The target is Polymerase nucleotidyl transferase domain-containing protein, from Bacteria; the sequence shown may be a single domain of it.

Target sequence: MIMLIEKNKTHLEELCKKYHVQKLELFGSAVTNNFDPANSDLDFLVQFQPLNQGELFAFYFDFLNDLRSLFGLKIDLITLESVNNPHLKIAIAPQRKTLYAA

Starting binder design: DDDDDDDTRLEIKKNMLINFVQQFKKYVRGGDRDLYEAFKDLLDELEKLLEEFEIFVDEDGYRDPDDVEDLFRRIINKLAKALRLFRRAKKKR

Modelled complex:
């Protein structure tokens, strides 16, 4: 799994800059266990730089589309804004690996 | 293990969909009357799908995990298409 990310790291960083990503993290099966490309999603947690609501909505879908094109896999793209209470923040804390930080 | 991760993921996904449908609703209601009329039925459909997704997440007796994930992707893809169509319609004004 990590090798697929490493092969595409330069392009991934370009997408993160394009869409004003503050932080992009990998989580889920790609981090914890053997990844099965035929059946597994590639799970990302994204925090965008401070944006108005309209920009966040548009950047999310444009970034999602470009990630799908880059990896050719099913992508689950989760926003940190949606992790909106302490219980959810605690539940995802130990399962994340940083791929990009601005 | 996996059940806890799935429940957390689904709750986060519910929060995402609520936010995104609200944003599309603001776009449709912030547009002129022609844009509103063109997209009000699509917005209504998205709100019904969101309600269905919320039931899946909040009620244990309705959860087939594959069906919930399929519904999530269906709504995400429908939102992506809706945004693309709305941008195009607004640009041609």
């Amino acid at each position: 799994m990590i090798m697929l990310i490493e092969k595409n790291k330069t392009h991934l960083e370009e997408l993160c800059k394009k869409y004003h990503v503050q932080k992009l993290e990998l989580f889920g099966s790609a981090v914890t266990n053997n990844f099965d490309p035929a059946n597994s999603d590639l799970d990302f947690l994204v925090q965008f730089q401070p944006l108005n609501q309209g920009e966040l909505f548009a950047f999310y879908f444009d970034f999602l589309n470009d990630l799908r094109s880059l990896f050719g896999l099913k992508i689950d793209l989760i926003t940190l804004e949606s992790v909106n209470n302490p219980h959810l923040k605690i539940a995802i804390a130990p399962q994340r690996k940083t791929l990009y930080a601005a | 293990d996996d059940d806890d991760d799935d429940d957390t993921r689904l709750e986060i996904k519910k929060n995402m969909l609520i936010n995104f449908v609200q944003q599309f609703k603001k776009y449709v209601r912030g547009g002129d009357r022609d844009l509103y009329e063109a997209f009000k039925d699509l917005l209504d459909e998205l709100e019904k799908l969101l309600e269905e997704f919320e039931i899946f997440v909040d009620e244990d007796g309705y959860r087939d995990p594959d069906d919930v994930e399929d519904l999530f992707r269906r709504i995400i893809n429908k939102l992506a298409k809706a945004l693309r169509l709305f941008r195009r319609a607004k640009k041609k004004r």

Every structure and every verdict on binding below is computed from a modeled interface, not measured at the bench.

## Mutant 1: F20M, K26R, A80V

Swapped into the starting design, the first incumbent, the F20M, K26R and A80V changes are predicted to impair binding to the target. On helix 1, F20 lies against the target's F57, Y60 and F61; M20 keeps the first two and loses F61. R26 rests on the target's Q53, which K26 only grazes, while on helix 3 V80 stays against F61 as A80 does. The binder's N77 also loses its hydrogen bond to the target's R68. That lost polar contact may contribute, but the three substitutions are not separated. The starting design remains the incumbent.

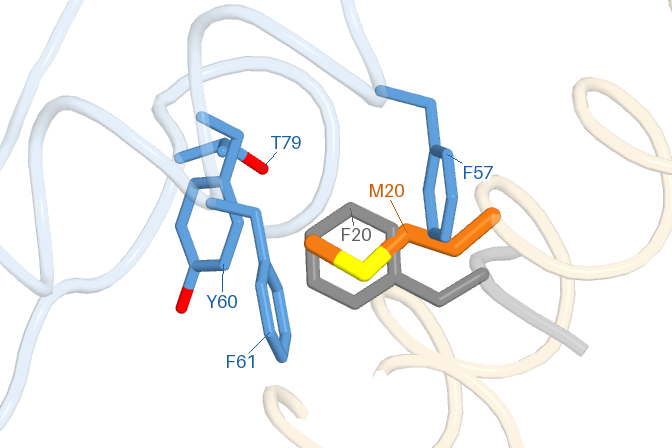
F20M, with the old side chain in gray, the new one in orange, and the target's F57, Y60, F61 and T79 in blue. These views use one predicted model apiece and draw its polar contacts as dashes; some don't hold up in repeat predictions, and the text doesn't count them.

## Mutant 2: E11F, F72Q

Were the binder to take on E11F and F72Q, the expected result would be a large loss of binding. E11, on helix 1, sits against the target's L88, whereas F11 finds no steady partner. F72, on helix 3, just reaches the target's D76, and Q72 loses even that. Nearby, T8 no longer meets the target's A91, nor N15 its S82. One plausible reason is that F11 leaves a large nonpolar ring without a nonpolar partner. Neither substitution is kept.

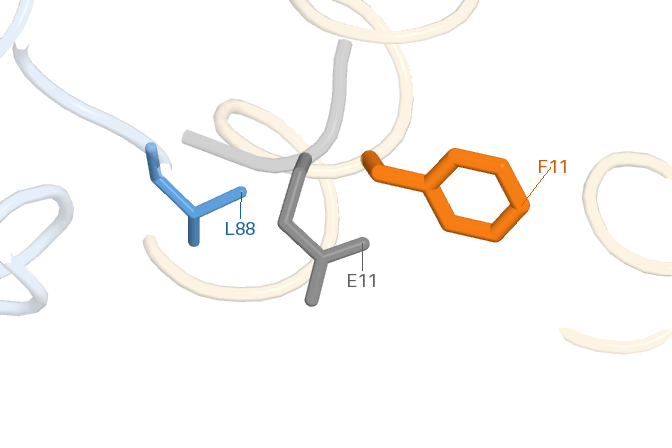
E11F beside the target's L88.

## Mutant 3: T8I, N15A

For T8I and N15A, binding to the target is predicted to be higher. Both positions are on helix 1. T8 touches the target's A91; I8 covers L88, A91 and I92. N15 gives up its side-chain hydrogen bond to the backbone of the target's S82, and A15 merely skims S82 and V83. The gain probably owes something to the larger nonpolar side chain at position 8 meeting nonpolar residues, though the pair was tested together. T8I and N15A are carried forward in the new incumbent.

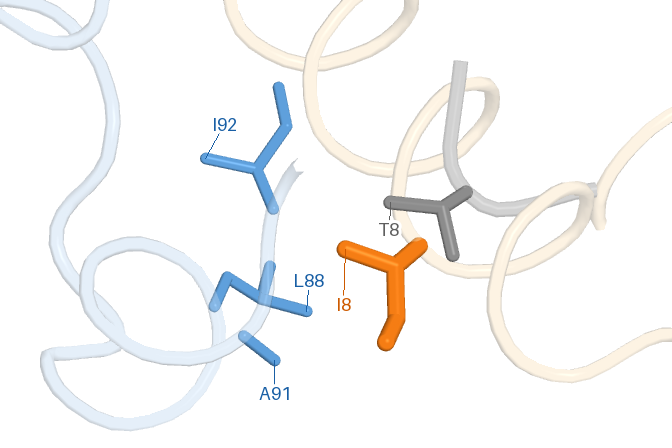
T8I beside the target's L88, A91 and I92.

## Mutant 4: I76M, N77Q

Swapped into the incumbent, the I76M and N77Q changes are predicted to impair binding to the target severely. On helix 3, M76 meets the same target residues as I76, Y60 and F61. Next to it, N77 hydrogen-bonds to the target's R68, and Q77 has no steady contact. On helix 1, I8 loses the target's I92 and R9 loses I78. The missing polar contact at R68 may be part of the cause, but it seems small for so large a drop. The incumbent stands.

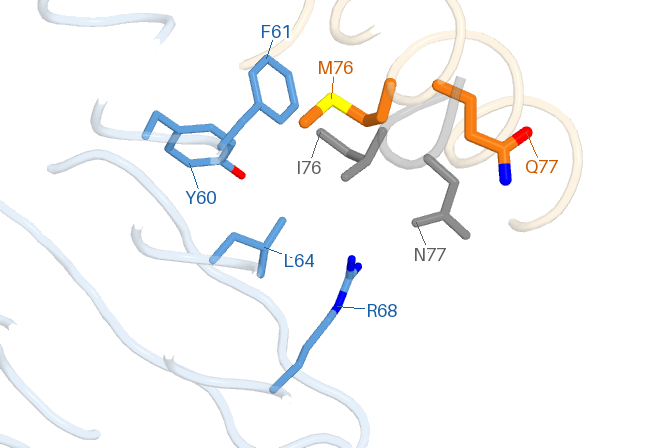
I76M and N77Q with the target's Y60, F61, L64 and R68.

## Mutant 5: M16F, L83F

Were the binder to take on M16F and L83F, the predicted result would be an improvement in binding. M16, on helix 1, lies against the target's Y60, I78 and T79; F16 holds all three and adds S82. On helix 3, F83 meets the same F57, A58 and F61 as L83. Elsewhere, the binder's D5 gains a hydrogen bond to the target's Q95, and K13 a salt bridge with D43. The broad aromatic ring at position 16 plausibly fills this mostly nonpolar site better, but the pair shares the credit. Both substitutions join the incumbent.

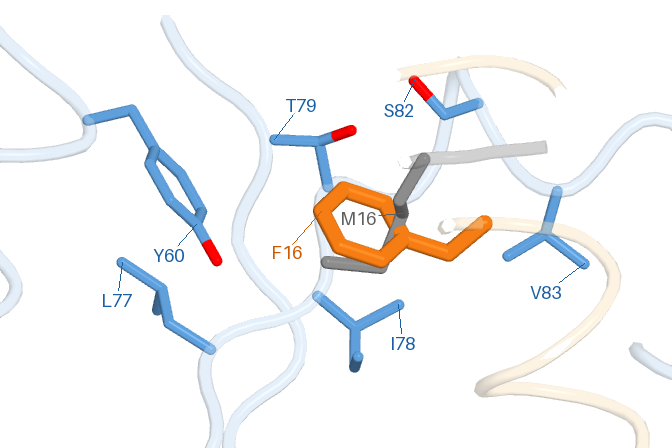
M16F with the target's Y60, L77, I78, T79, S82 and V83.

## Mutant 6: E69Y, R73D, A80E

For E69Y, R73D and A80E, binding to the target is predicted to be lower. All three sit on helix 3. E69 lies near the target's acidic D41, D43 and D76, an unfavorable match of charges; Y69 removes it but makes no steady contact. R73 forms salt bridges with D41 and D76, while D73 pairs with the target's K74 and brings a negative charge close to D76. E80 keeps A80's contact with F61 and adds a salt bridge with R68. Losing a positive charge beside acidic residues is a likely cost. The incumbent is unchanged.

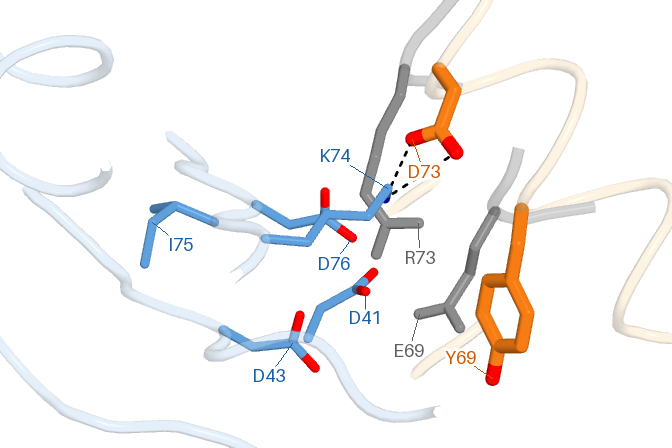
E69Y and R73D with the target's D41, D43, K74, I75 and D76.

## Mutant 7: R9Y, L79K

Swapped into the incumbent, the R9Y and L79K changes are predicted to impair binding to the target badly. On helix 1, R9 rests on the target's F27 and forms a salt bridge with D43. Y9 keeps F27, adds G28 and replaces the salt bridge with a hydrogen bond to D43. On helix 3, K79 still touches F61, as L79 does. The drop may partly reflect a charged lysine where a nonpolar side chain met an aromatic one, but the pair leaves this unresolved. Neither change is retained.

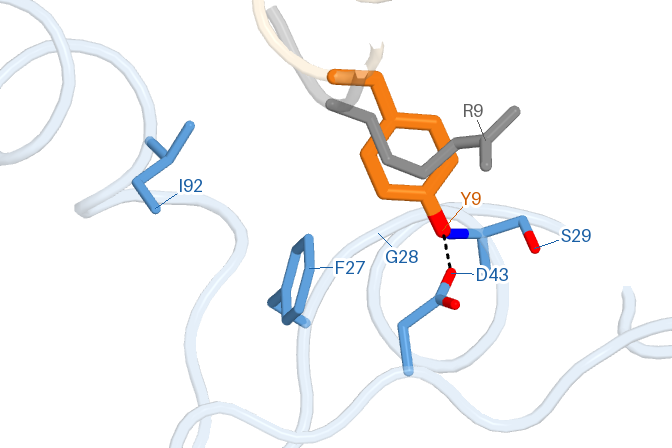
R9Y with the target's F27, G28, S29, D43 and I92.

## Mutant 8: I8M, Q23W, I76V

Were the binder to take on I8M, Q23W and I76V, the predicted result would be essentially no change in binding. M8 keeps I8's contact with the target's A91 but loses I92. Also on helix 1, Q23 hydrogen-bonds to the target's Q53 and S82, whereas W23 lies against L56, E81 and S82. On helix 3, V76 only brushes the Y60 that I76 covers. New nonpolar contact at position 23 may offset small losses elsewhere. The incumbent stays as it was.

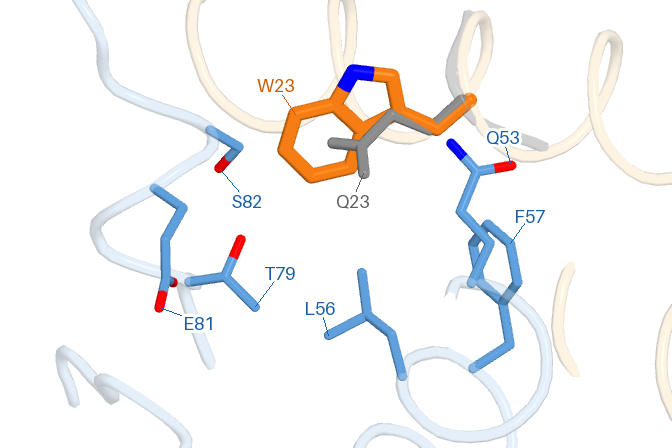
Q23W with the target's Q53, L56, F57, T79, E81 and S82.

## Mutant 9: F20V, E69Q

For F20V and E69Q, binding to the target is predicted to be about steady. V20 keeps F57 but loses the Y60 and F61 that F20 reaches on the target. On helix 3, Q69 is uncharged, so the repulsion between E69 and the target's D41, D43 and D76 disappears. Q23 loses its hydrogen bonds to Q53 and S82. Relief of like charge could balance the smaller side chain at position 20, though the two effects are not isolated. Neither substitution is carried forward.

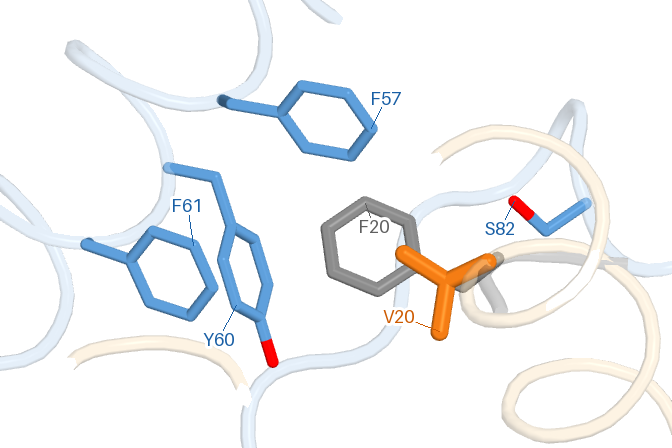
F20V with the target's F57, Y60, F61 and S82.

## Mutant 10: F20L, D70G, N77E

Swapped into the incumbent, the F20L, D70G and N77E changes are predicted to leave binding to the target nearly unaltered. L20, like V20, keeps only F57 of the three aromatic residues that F20 meets. On helix 3, D70 lies at the edge of the target's K74, and G70 loses that slight contact. E77 forms a salt bridge with the target's R68 where N77 has a hydrogen bond. This opposite-charge pairing may compensate for lost contact at position 20. The incumbent holds.

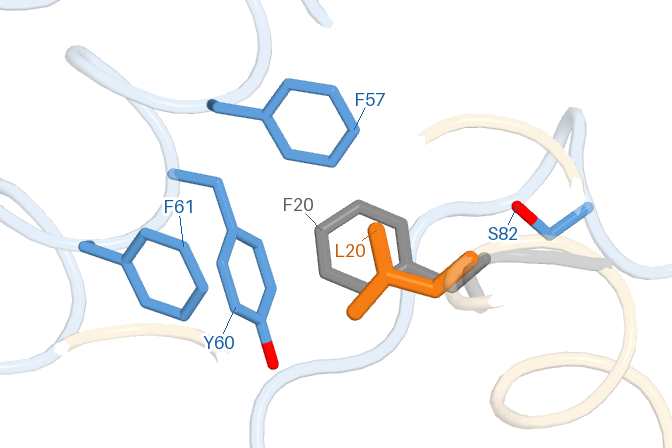
F20L with the target's F57, Y60, F61 and S82.

## Mutant 11: K13N, Q23L, E69T

Were the binder to take on K13N, Q23L and E69T, the expected result would be little or no change in binding. K13, on helix 1, forms salt bridges with the target's D43 and D76; N13 only skirts I78. L23 gives up Q23's hydrogen bonds for light contact with Q53, L56 and F57. On helix 3, T69 removes the negative charge near the target's acids. R9 also loses its salt bridge with D43. Less repulsion at position 69 may offset the missing salt bridges. The substitutions are set aside.

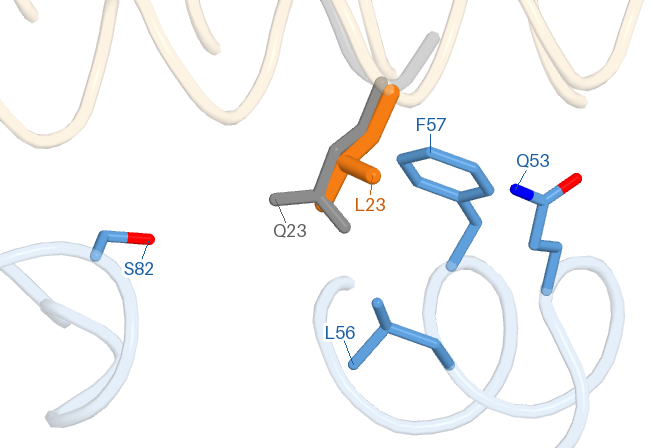
Q23L with the target's Q53, L56, F57 and S82.

## Mutant 12: N19D, G61E, E69D

For N19D, G61E and E69D, binding to the target is predicted to be higher. On helix 1, N19 hydrogen-bonds to the target's N84 and to the backbone of S82; D19 keeps a hydrogen bond to S82 but not the one to N84. G61 is in a loop away from the target, and E61 makes no steady contact either. On helix 3, D69 is still close to the acidic D41 and D76, though no longer to D43. These contacts do not clearly explain the gain. All three substitutions enter the new incumbent.

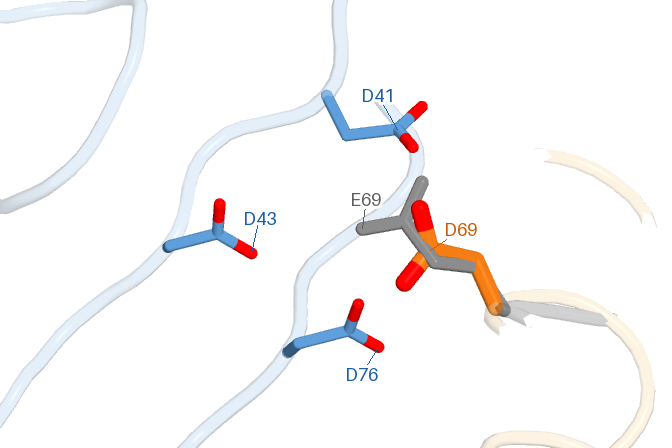
E69D with the target's D41, D43 and D76.

## Mutant 13: F20Y, R73Y

Swapped into the incumbent, the F20Y and R73Y changes are predicted to impair binding to the target. Y20 keeps F20's contacts with the target's L56, F57 and Y60 and adds T79. On helix 3, Y73 still lies against K74 and D76, but hydrogen bonds to D41 and D76 replace R73's salt bridges. K13 also loses its salt bridge with D43. Weaker charge pairing with the acidic residues is a reasonable explanation, if not an isolated one. The incumbent remains.

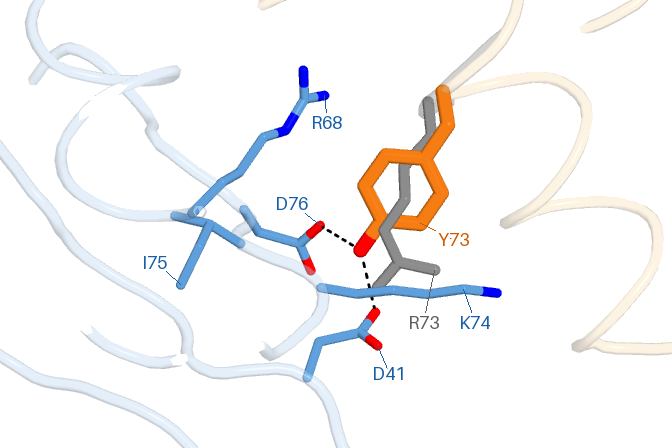
R73Y with the target's D41, R68, K74, I75 and D76.

## Mutant 14: D70L, F72V

Were the binder to take on D70L and F72V, the predicted result would be a loss of binding. Both positions are on helix 3. D70 has slight contact with the target's K74, and L70 has none that is steady. F72 now lies against the target's D76 and I78, while V72 reaches neither. Valine's smaller side chain probably gives up useful surface here, although D70L may also contribute. Neither substitution is kept.

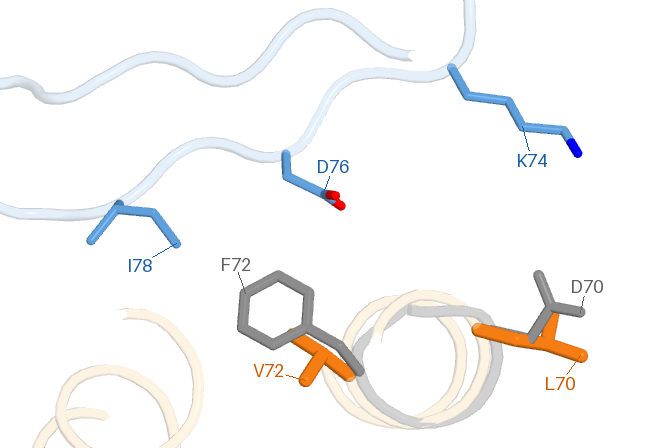
D70L and F72V with the target's K74, D76 and I78.

## Mutant 15: Q23R, A80R

For Q23R and A80R, binding to the target is predicted to be roughly steady. On helix 1, R23 trades Q23's hydrogen bond to the target's S82 for loose contact with Q53, L56, F57, E81 and S82. On helix 3, R80 stays against F61, as A80 does, but the binder's R73 now has a like charge near the target's R68. The broader contact at position 23 may make up for the lost hydrogen bond. The incumbent does not change.

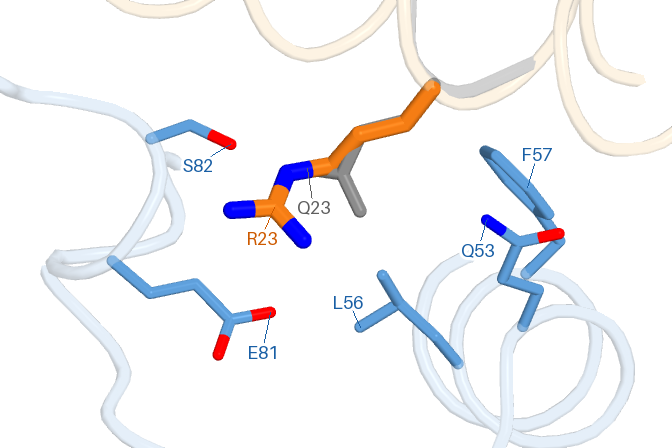
Q23R with the target's Q53, L56, F57, E81 and S82.

## Mutant 16: D5R, I12M, Q23R

Swapped into the incumbent, the D5R, I12M and Q23R changes are not predicted to alter binding to the target appreciably. All are on helix 1. R5 still touches the target's Q95 but loses D5's hydrogen bond to it. M12 exchanges I12's contact with F27 for one with I78, keeping V83, L88 and I92. R23 again swaps a hydrogen bond to S82 for light, wider contact. Methionine is also nonpolar, which may be why position 12 tolerates it. The incumbent stands.

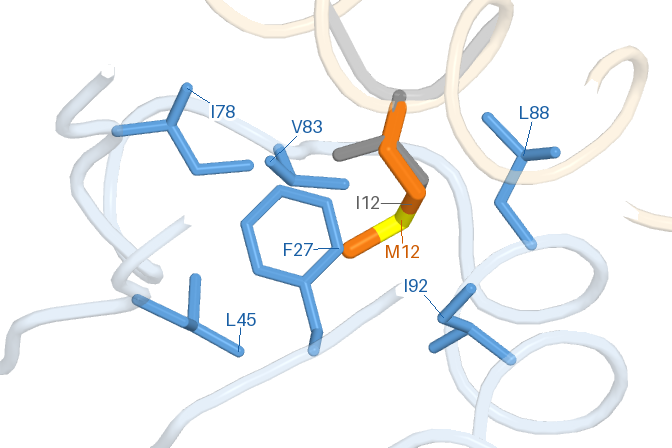
I12M with the target's F27, L45, I78, V83, L88 and I92.

## The best design

The overall best is mutant 12, which carries T8I, N15A, M16F, L83F, N19D, G61E and E69D. It is predicted to bind far better than the starting design.

Best binder design: DDDDDDDIRLEIKKAFLIDFVQQFKKYVRGGDRDLYEAFKDLLDELEKLLEEFEIFVDEDEYRDPDDVDDLFRRIINKLAKAFRLFRRAKKKR

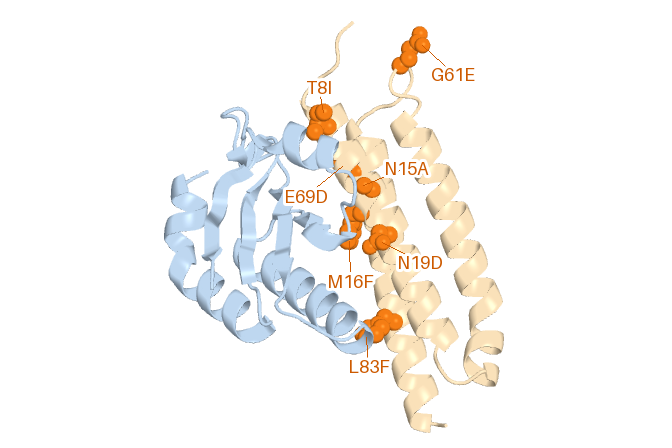
The whole final complex, with the target in pale blue, the binder in pale orange, and the side chains that differ from the start as orange spheres.

## What this target wants from a binder

The predictions favor a nonpolar face on helix 1. I8 and I12 meet the target's A91, I92, V83 and L88, and F16 lies against Y60 and I78. Methionine seems tolerable at 8 and 12. At position 20, phenylalanine makes the widest nonpolar contact, yet valine and leucine appear in mutants that hold steady, so an aromatic ring is not strictly required.

Helix 3 adds F72, L79 and F83, which suit the target's I78, F57 and F61. Both mutants that replace F72 fare worse, so a large nonpolar side chain looks sensible there, though other substitutions came with them.

The target's D41, D43 and D76 favor positive charge. R73 is the clearest case: both mutants that replace it are predicted to be weaker, again in company. K13 fits the same logic but seems less critical. Position 69 resists a simple charge rule, since neutral side chains bring no clear gain and aspartate is part of an improved mutant.

Position 23 accepts tryptophan, leucine or arginine with little predicted effect. The changes to treat most warily are E11F with F72Q, I76M with N77Q, and R9Y with L79K, because each pair brings a large predicted loss whose source within the pair remains unknown.